Designing a minibinder against a Methanobrevibacter HIRAN domain-containing protein

The target is a HIRAN domain-containing protein from Methanobrevibacter.

Target sequence: MVDFSEMFITVNGTSFFHGVKPFQIGSILKLVKDPENLHDGEAIKVLMRYAGQVGFVANSPKTVAKGAMSAGRIYDKIMNPDYAKVRFIFKDSIIAQVLSHDELEQEKSDENSDVNKI

Starting binder sequence: NLLAGLKDKPITKAIVEFLQKLAKKGIVPKKEVDKMIKKVIRAARKKESVRIDLPDSVDEKVIRRYFFKGYEQ

Here is the predicted structure of the unmutated complex.
Amino acid sequence: MVDFSEMFITVNGTSFFHGVKPFQIGSILKLVKDPENLHDGEAIKVLMRYAGQVGFVANSPKTVAKGAMSAGRIYDKIMNPDYAKVRFIFKDSIIAQVLSHDELEQEKSDENSDVNKI
Amino acid sequence: NLLAGLKDKPITKAIVEFLQKLAKKGIVPKKEVDKMIKKVIRAARKKESVRIDLPDSVDEKVIRRYFFKGYEQ
């Protein structure tokens, strides 16, 4: 049994894409490992339906929220692709939970969930 | 005590500590902080999502200073 209750991430780099406007509470994020990234071998892209890439999983102390895990900490703990749901928003700060196996299955059972459409 | 019940929930604990800091620093009234904390804990227990509507007195610099790892010195 894998405990996903502690696998929270921070979304970074949103200003280079679409800013923070695409993110709403409950938004489904697709996490795609980017091993060809020349600047960060632990890079994980964050994508949303319709918008494409909306950021990266934060991987620096100044961009990772307290209690969240950096991209480097989760890299070998997630699938490729994997999925997260936005759980907390503090103005421009976006905190998402990597979905547990059971949560992901529940999302897939909802035909209207973006997990089926990203 | 409140924080002791959150040791298995690092993000929830971090959010509660951030909110408590806002009250301690006088940035947000304690009554408003207590309402926010109740919402966060309820959402965490129910595995629900929540938006924390912070007043304008809590700008991005305050959030960066008190909620992000690189600033907790």
């Amino acid at each position: 049994m894998v405990d996903f209750s502690e696998m929270f991430i921070t979304v970074n780099g949103t200003s280079f894409f679409h800013g923070v406007k695409p993110f709403q509470i409950g938004s489904i994020l697709k996490l795609v490992k980017d091993p060809e990234n020349l600047h960060d071998g632990e890079a994980i892209k964050v994508l949303m339906r319709y918008a494409g890439q909306v950021g990266f999983v934060a991987n620096s102390p100044k961009t990772v929220a307290k209690g969240a895990m950096s991209a480097g900490r989760i890299y070998d703990k997630i699938m490729n692709p994997d999925y997260a749901k936005v759980r907390f928003i503090f103005k421009d700060s976006i905190i998402a939970q990597v979905l547990s196996h059971d949560e992901l299955e529940q999302e897939k059972s909802d035909e209207n969930s973006d997990v089926n459409k990203i | 005590n409140l924080l002791a019940g959150l040791k298995d929930k690092p993000i929830t604990k971090a959010i509660v500590e951030f909110l408590q800091k806002l009250a301690k620093k006088g940035i947000v009234p304690k009554k408003e902080v207590d309402k926010m904390i109740k919402k966060v804990i309820r959402a965490a227990r129910k595995k629900e999502s929540v938006r924390i509507d912070l007043p304008d007195s809590v700008d991005e610099k305050v959030i960066r200073r008190y909620f992000f790892k690189g600033y907790e010195q």

All structures and effects on binding described here are computed predictions, and none has been measured in a laboratory.

How would you describe the impact on binding of changing the starting binder's lysine 47 to arginine?

Prediction: Negligible, most likely, so the starting design remains the current lead. The loop lysine only grazes target Arg87. Arginine hydrogen-bonds to that residue through its backbone, leans on target Phe4 and forms a salt bridge with target Glu103, yet these additions bring no clear benefit.

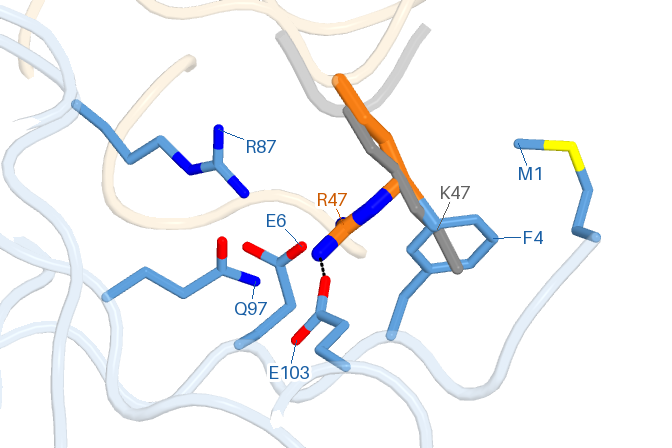
Lysine 47 to arginine, with the old side chain gray, the new one orange and target residues, including Phe4, Arg87 and Glu103, blue. In every panel, a dashed line is a polar contact in that particular model; the text follows the consensus of the predictions, so the two can differ.

What verdict would you give changing the binder's valine 50 to tyrosine?

Prediction: Favourable; modelled binding goes up, and this candidate becomes the current lead. Both loop residues rest against target Phe88 and pair backbones with target Arg87, but tyrosine extends the pairing to target Ile89. The backbones of binder Leu54 and Pro55 gain hydrogen bonds to target Lys91, while binder Ile15 leaves target Phe90. A broad aromatic ring may suit Phe88 better than a small branched side chain does.

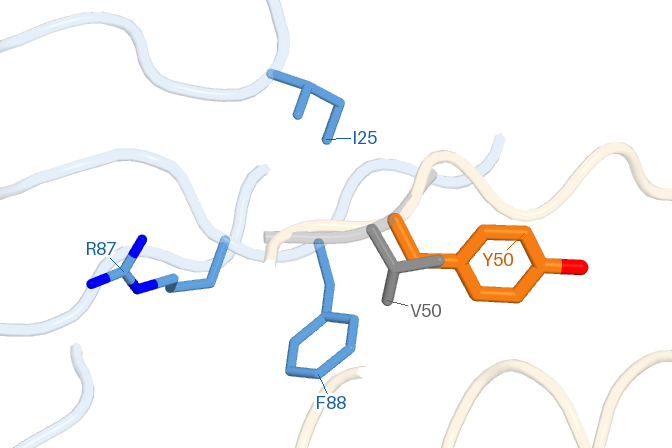
Valine 50 to tyrosine, with target Ile25, Arg87 and Phe88.

Is changing the binder's lysine 39 to serine and lysine 47 to arginine likely to strengthen binding?

Prediction: No, it probably weakens it, and neither change is kept. Position 39, in helix 3, has no lasting target contact before or after. Arg47 again engages target Arg87 and Glu103, now also touching target Ser5. Its earlier neutrality casts suspicion on serine, a poor helix former, but that change is not isolated.

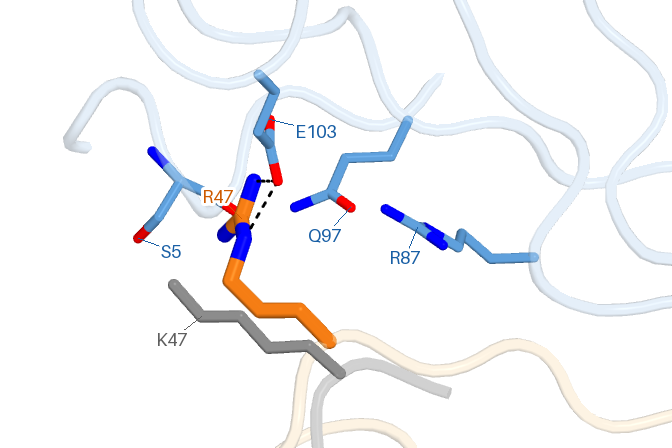
Lysine 47 to arginine, with target Ser5, Arg87, Gln97 and Glu103.

Would changing alanine 43 to valine and glutamate 48 to aspartate strengthen how the binder grips the target?

Prediction: Yes, it strengthens computed binding, and both changes enter the current lead. In helix 3, alanine hardly reaches target Phe88, whereas valine settles against it. Loop position 48 only brushes target Arg87 either way, though the backbone of binder Lys47 gains a hydrogen bond to that arginine. Fuller hydrophobic cover of Phe88 is a plausible explanation, but neither change can be credited alone.

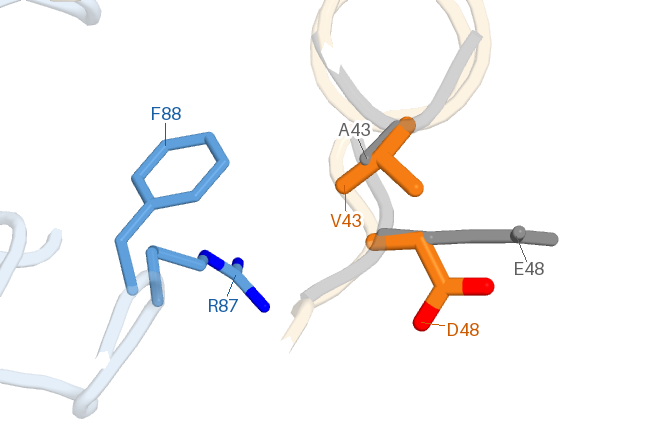
Alanine 43 to valine and glutamate 48 to aspartate, with target Arg87 and Phe88.

How would you describe the impact of changing the binder's isoleucine 11 to histidine and phenylalanine 68 to valine?

Prediction: Strongly negative, most likely, so the current lead stands. In helix 2, histidine keeps target Phe8 and Gly67, hydrogen-bonding to the latter's backbone, but trades target Ile95 for Ala68. At loop position 68, valine keeps target Thr63 and gains Lys62 while giving up Val64 and Ala65. Binder Tyr50 also loses its pairing with target Ile89. A polar ring in a greasy patch, the loss of aromatic bulk, or both could be responsible.

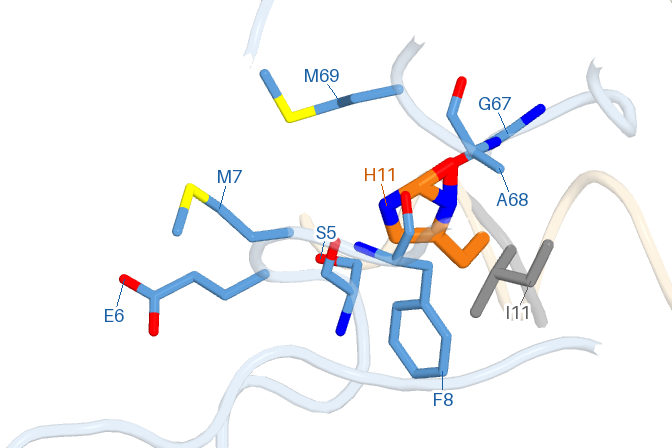
Isoleucine 11 to histidine, with target residues including Phe8, Gly67 and Ala68.

What verdict would you give changing the binder's aspartate 8 to asparagine and glutamate 60 to tyrosine?

Prediction: Neutral; expected binding is flat, and the current lead stays. Loop position 8 skims target Glu6 in both forms. In helix 4, tyrosine removes a negative charge near target Asp92 but finds no steady partner. Easing that apparent repulsion seems to matter little in this pair.

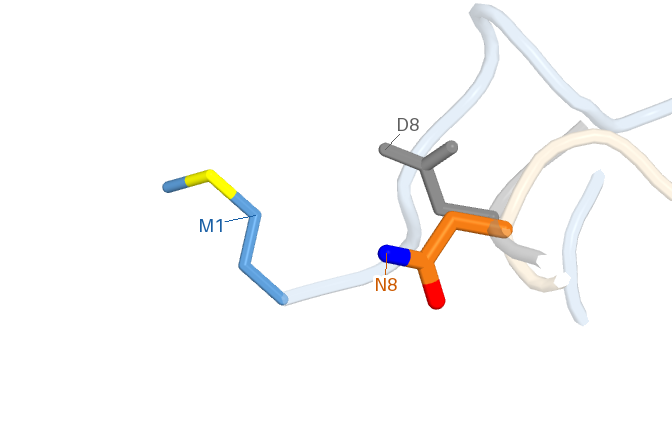
Aspartate 8 to asparagine, with target Met1.

Is changing the binder's tyrosine 50 to leucine likely to strengthen binding?

Prediction: No, it probably weakens it, so tyrosine stays. Leucine still touches target Phe88 and pairs backbones with target Arg87 and Ile89. However, binder Lys47 loses its hydrogen bond to target Arg87, and binder Leu54 and Asp56 lose polar links to target Lys91, although binder Val58 gains one. The ring may help position the surrounding loop.

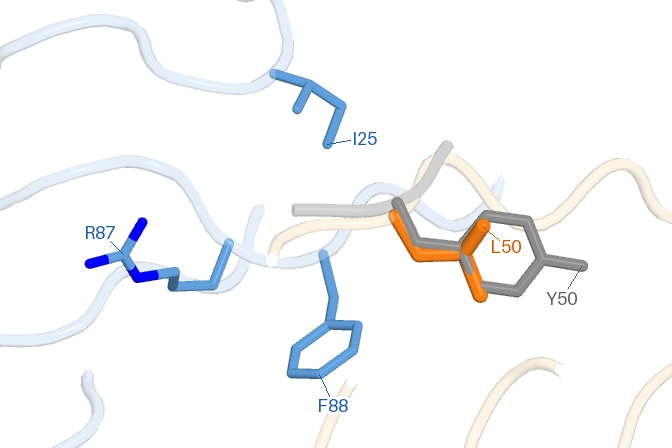
Tyrosine 50 to leucine, with target Ile25, Arg87 and Phe88.

Would changing proline 10 to tyrosine and valine 58 to alanine strengthen the binder's grip?

Prediction: No, it weakens the modelled grip, and both are dropped. Proline in helix 2 fits against target Gly67, which tyrosine scarcely meets. Loop position 58 remains marginal to target Lys91, while binder Leu54 loses its packing there and binder Pro55 its hydrogen bond. Compact proline may suit the surface at Gly67, but either change could carry the cost.

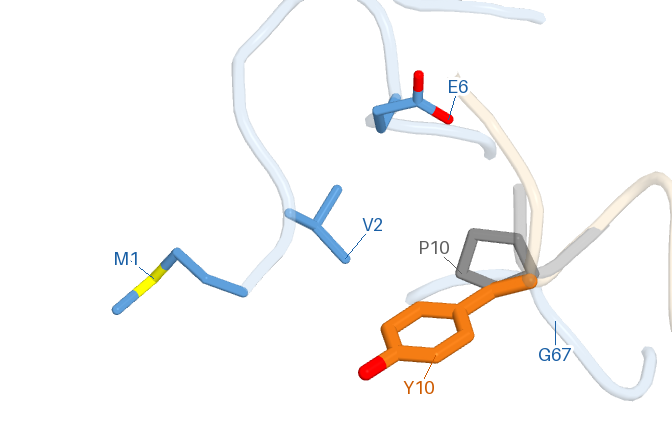
Proline 10 to tyrosine, with target Met1, Val2, Glu6 and Gly67.

How would you describe the impact of changing the binder's proline 55 to threonine?

Prediction: Negative, most likely, so proline is retained. Both residues hydrogen-bond through their backbone to target Lys91, leaving the result unexplained by contacts. Proline's rigidity might hold this loop in a useful shape.

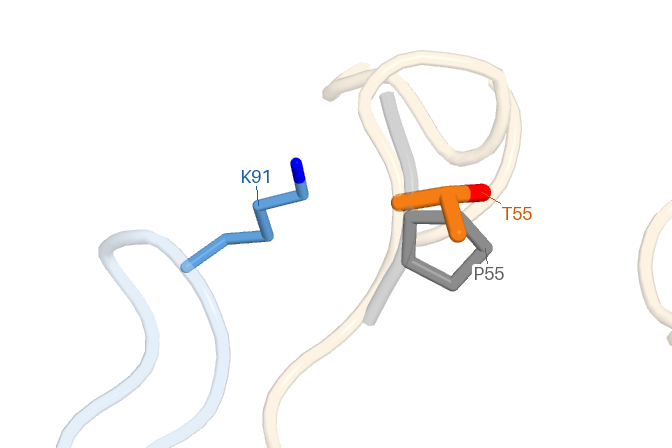
Proline 55 to threonine, with target Lys91.

What verdict would you give changing the binder's tyrosine 50 back to valine?

Prediction: Unfavourable; computed binding goes down, and the current lead holds. Valine preserves the backbone pairing and the contact with target Phe88, but binder Val43 parts from that ring. Binder Ile63 also leaves target Phe90, and binder Asp56 loses its salt bridge to target Lys91. Tyrosine again appears to support contacts beyond its own.

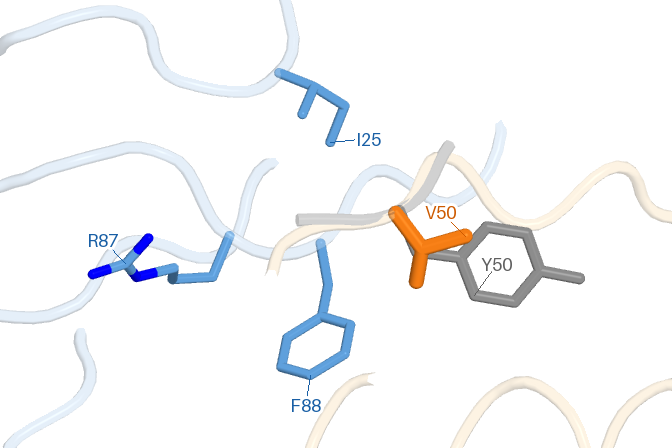
Tyrosine 50 to valine, with target Ile25, Arg87 and Phe88.

Is changing the binder's lysine 9 to isoleucine together with tyrosine 50 to valine likely to strengthen binding?

Prediction: No, it probably weakens it greatly, and the pair is discarded. Val50 keeps tyrosine's direct contacts, while loop position 9 exchanges packing and a salt bridge with target Glu6 for contact with target Phe4. The drop exceeds that for valine alone, suggesting that the lost charge pair matters.

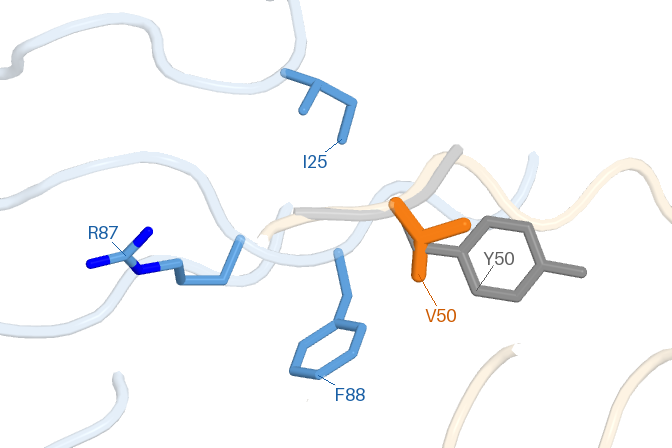
Tyrosine 50 to valine in this paired change, with target Ile25, Arg87 and Phe88.

Would changing glutamate 60 to lysine strengthen how the binder grips the target?

Prediction: No, expected binding stays roughly where it was, and the current lead is unchanged. Lysine turns a like-charge encounter with target Asp92 into a salt bridge. Since the candidate carrying tyrosine here is also neutral, water may screen these charges enough to make them unimportant.

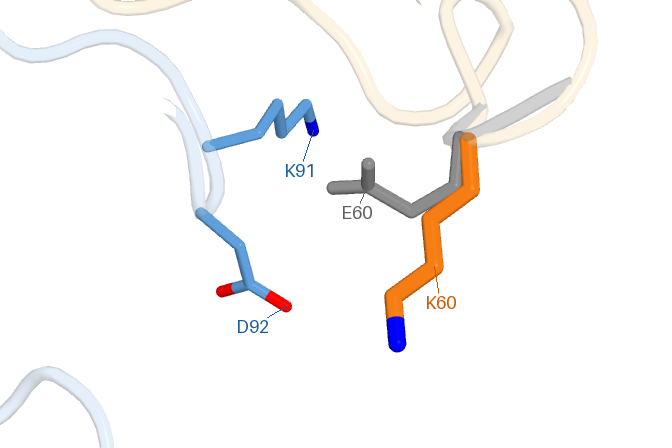
Glutamate 60 to lysine, with target Lys91 and Asp92.

How would you describe the impact of changing the binder's isoleucine 15 to phenylalanine and tyrosine 50 to aspartate?

Prediction: Severely negative, most likely, and neither is carried forward. The binder sits differently on the target. Position 15, in helix 2, moves from target Phe88 to Ile25, and Asp50 keeps neither the backbone pairing nor any other stable contact. Altering both neighbours of Phe88 at once may undo the original fit, though their shares cannot be separated here.

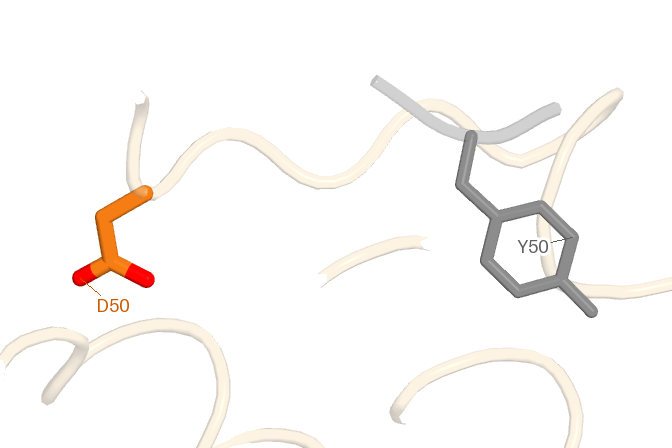
Tyrosine 50 to aspartate, with the old binder overlaid on the new pose and no target residue near enough to draw.

What verdict would you give changing the binder's tyrosine 50 to glutamate?

Prediction: Very unfavourable; modelled binding falls sharply, so tyrosine remains. Glutamate keeps the backbone pairing with target Arg87 but loses both the pairing with Ile89 and the contact with Phe88. A carboxylate prefers water and is probably a poor neighbour for that hydrophobic ring.

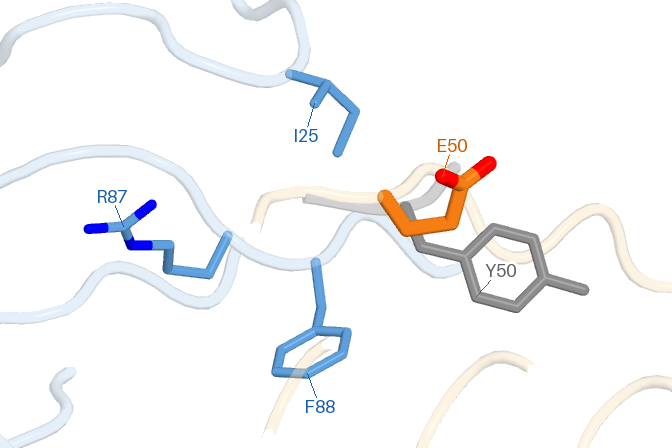
Tyrosine 50 to glutamate, with target Ile25, Arg87 and Phe88.

Is changing the binder's tyrosine 50 to aspartate, on its own, likely to strengthen binding?

Prediction: No, it probably weakens it severely, and the current lead stands. Like glutamate, aspartate holds on to target Arg87 while losing Phe88 and Ile89. Acids of either length thus fare worse than leucine or valine, which suggests that this site needs a nonpolar surface first and benefits further from a ring.

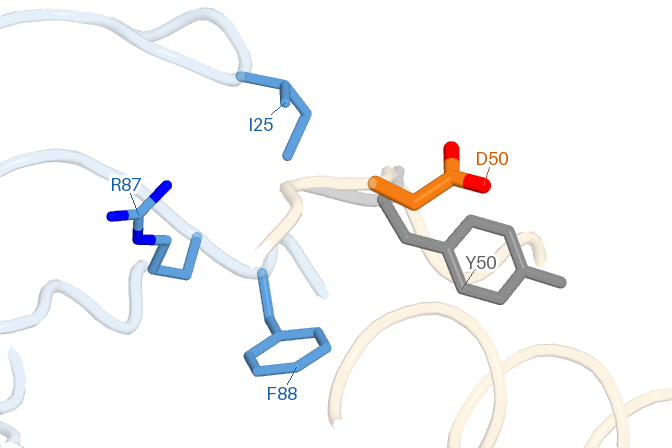
Tyrosine 50 to aspartate, with target Ile25, Arg87 and Phe88.

Would changing isoleucine 15 to methionine and glycine 70 to proline strengthen the binder's grip?

Prediction: No, it greatly weakens the computed grip, and both are set aside. Methionine still lies against target Phe88. In the binder's tail, proline loses glycine's backbone hydrogen bond with target Pro61 and merely grazes target Lys66, while binder Lys69 loses its pairing with target Val64. Proline has no backbone amide hydrogen to donate, making it a plausible cause, although methionine may contribute.

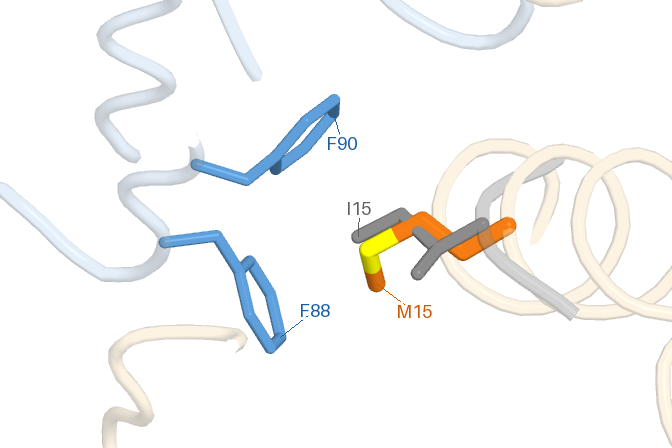
Isoleucine 15 to methionine, with target Phe88 and Phe90.

How would you describe the impact of changing the binder's aspartate 8 to histidine?

Prediction: Negligible, most likely, so aspartate stays. Either residue makes only glancing contact with target Glu6, as asparagine does. This position seems too peripheral for its chemistry to count for much.

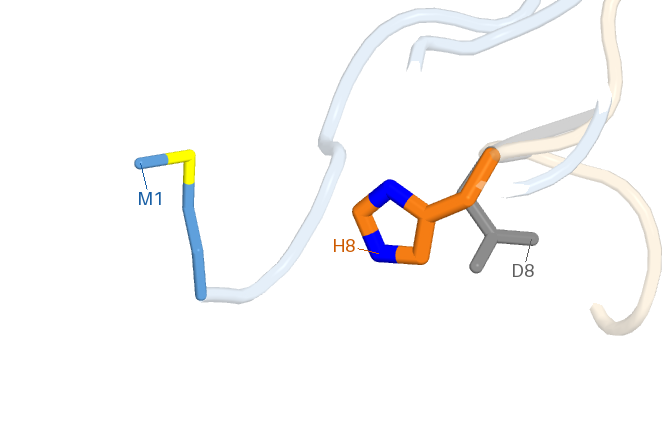
Aspartate 8 to histidine, with target Met1.

What verdict would you give changing the binder's phenylalanine 68 to tyrosine?

Prediction: Favourable; expected binding goes up, and this candidate becomes the current lead. The ring retains target Thr63, Val64 and Ala65, reaches target Thr10 and adds a hydrogen bond to target Ser93. Binder Ile15 also regains target Phe90. The hydroxyl appears to find a polar partner without sacrificing the ring's fit.

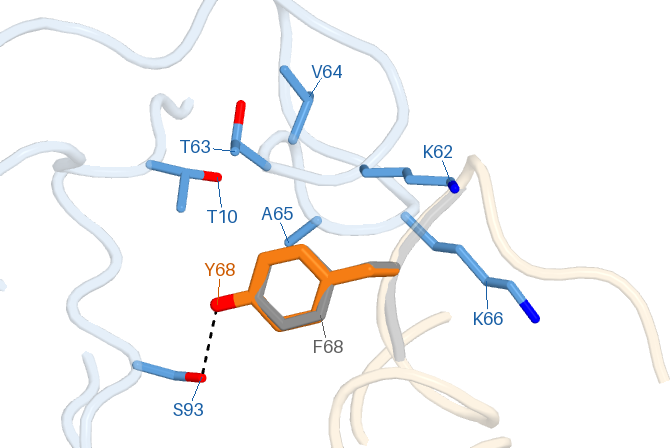
Phenylalanine 68 to tyrosine, with target residues including Thr10, Thr63, Val64, Ala65 and Ser93.

Is changing the binder's lysine 9 to isoleucine, by itself, likely to strengthen binding?

Prediction: No, it probably weakens it, so lysine is kept. The salt bridge with target Glu6 disappears, and isoleucine offers only a faint touch on target Phe4. This agrees with the earlier paired change and suggests that positive charge is useful here.

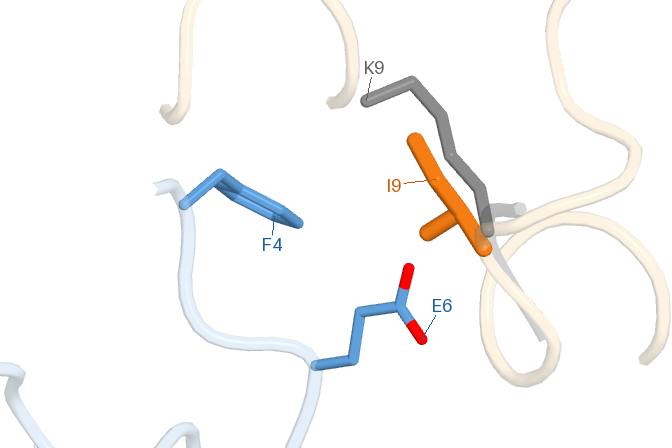
Lysine 9 to isoleucine, with target Phe4 and Glu6.

The best design overall carries alanine 43 to valine, glutamate 48 to aspartate, valine 50 to tyrosine and phenylalanine 68 to tyrosine. It is predicted to bind far better than the starting binder, with a confidently modelled interface.

Final binder sequence: NLLAGLKDKPITKAIVEFLQKLAKKGIVPKKEVDKMIKKVIRVARKKDSYRIDLPDSVDEKVIRRYFYKGYEQ

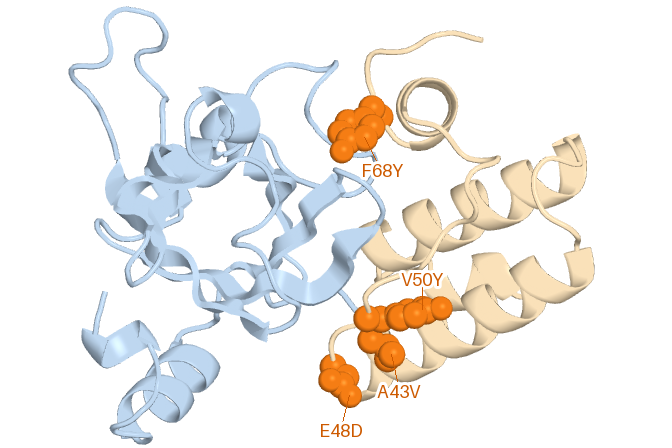
The whole final complex, with the target pale blue, the binder pale orange and side chains that differ from the start as orange spheres.

The predictions favour a binder that pairs its backbone with the target strand at Arg87 and Ile89 and covers the nearby hydrophobic side chains. Binder Tyr50 and Ile52 supply the pairing. Binder Ile15, Val43 and Tyr50 surround target Phe88, while binder Ile52, Leu54, Ile63 and Phe67 help cover target Phe90. Tyrosine is the best residue tried at binder position 50, and valine at 43 is supported only together with aspartate at 48.

Along the target loop from Pro61 to Ala68, the predictions favour tyrosine at binder position 68, where it combines ring packing with a hydrogen bond to target Ser93. Elsewhere they favour lysine at binder position 9, facing target Glu6, and proline at 55. Keeping the binder's compact Pro10, hydrophobic Ile11 and backbone-bonding Gly70 also looks prudent, though that evidence comes from paired changes.

Changes tried at binder positions 8, 47 and 60 offer no predicted gain, even when they add a salt bridge. What the predictions argue against most clearly is an acidic residue at binder position 50, beside target Phe88, and less severely an aliphatic one.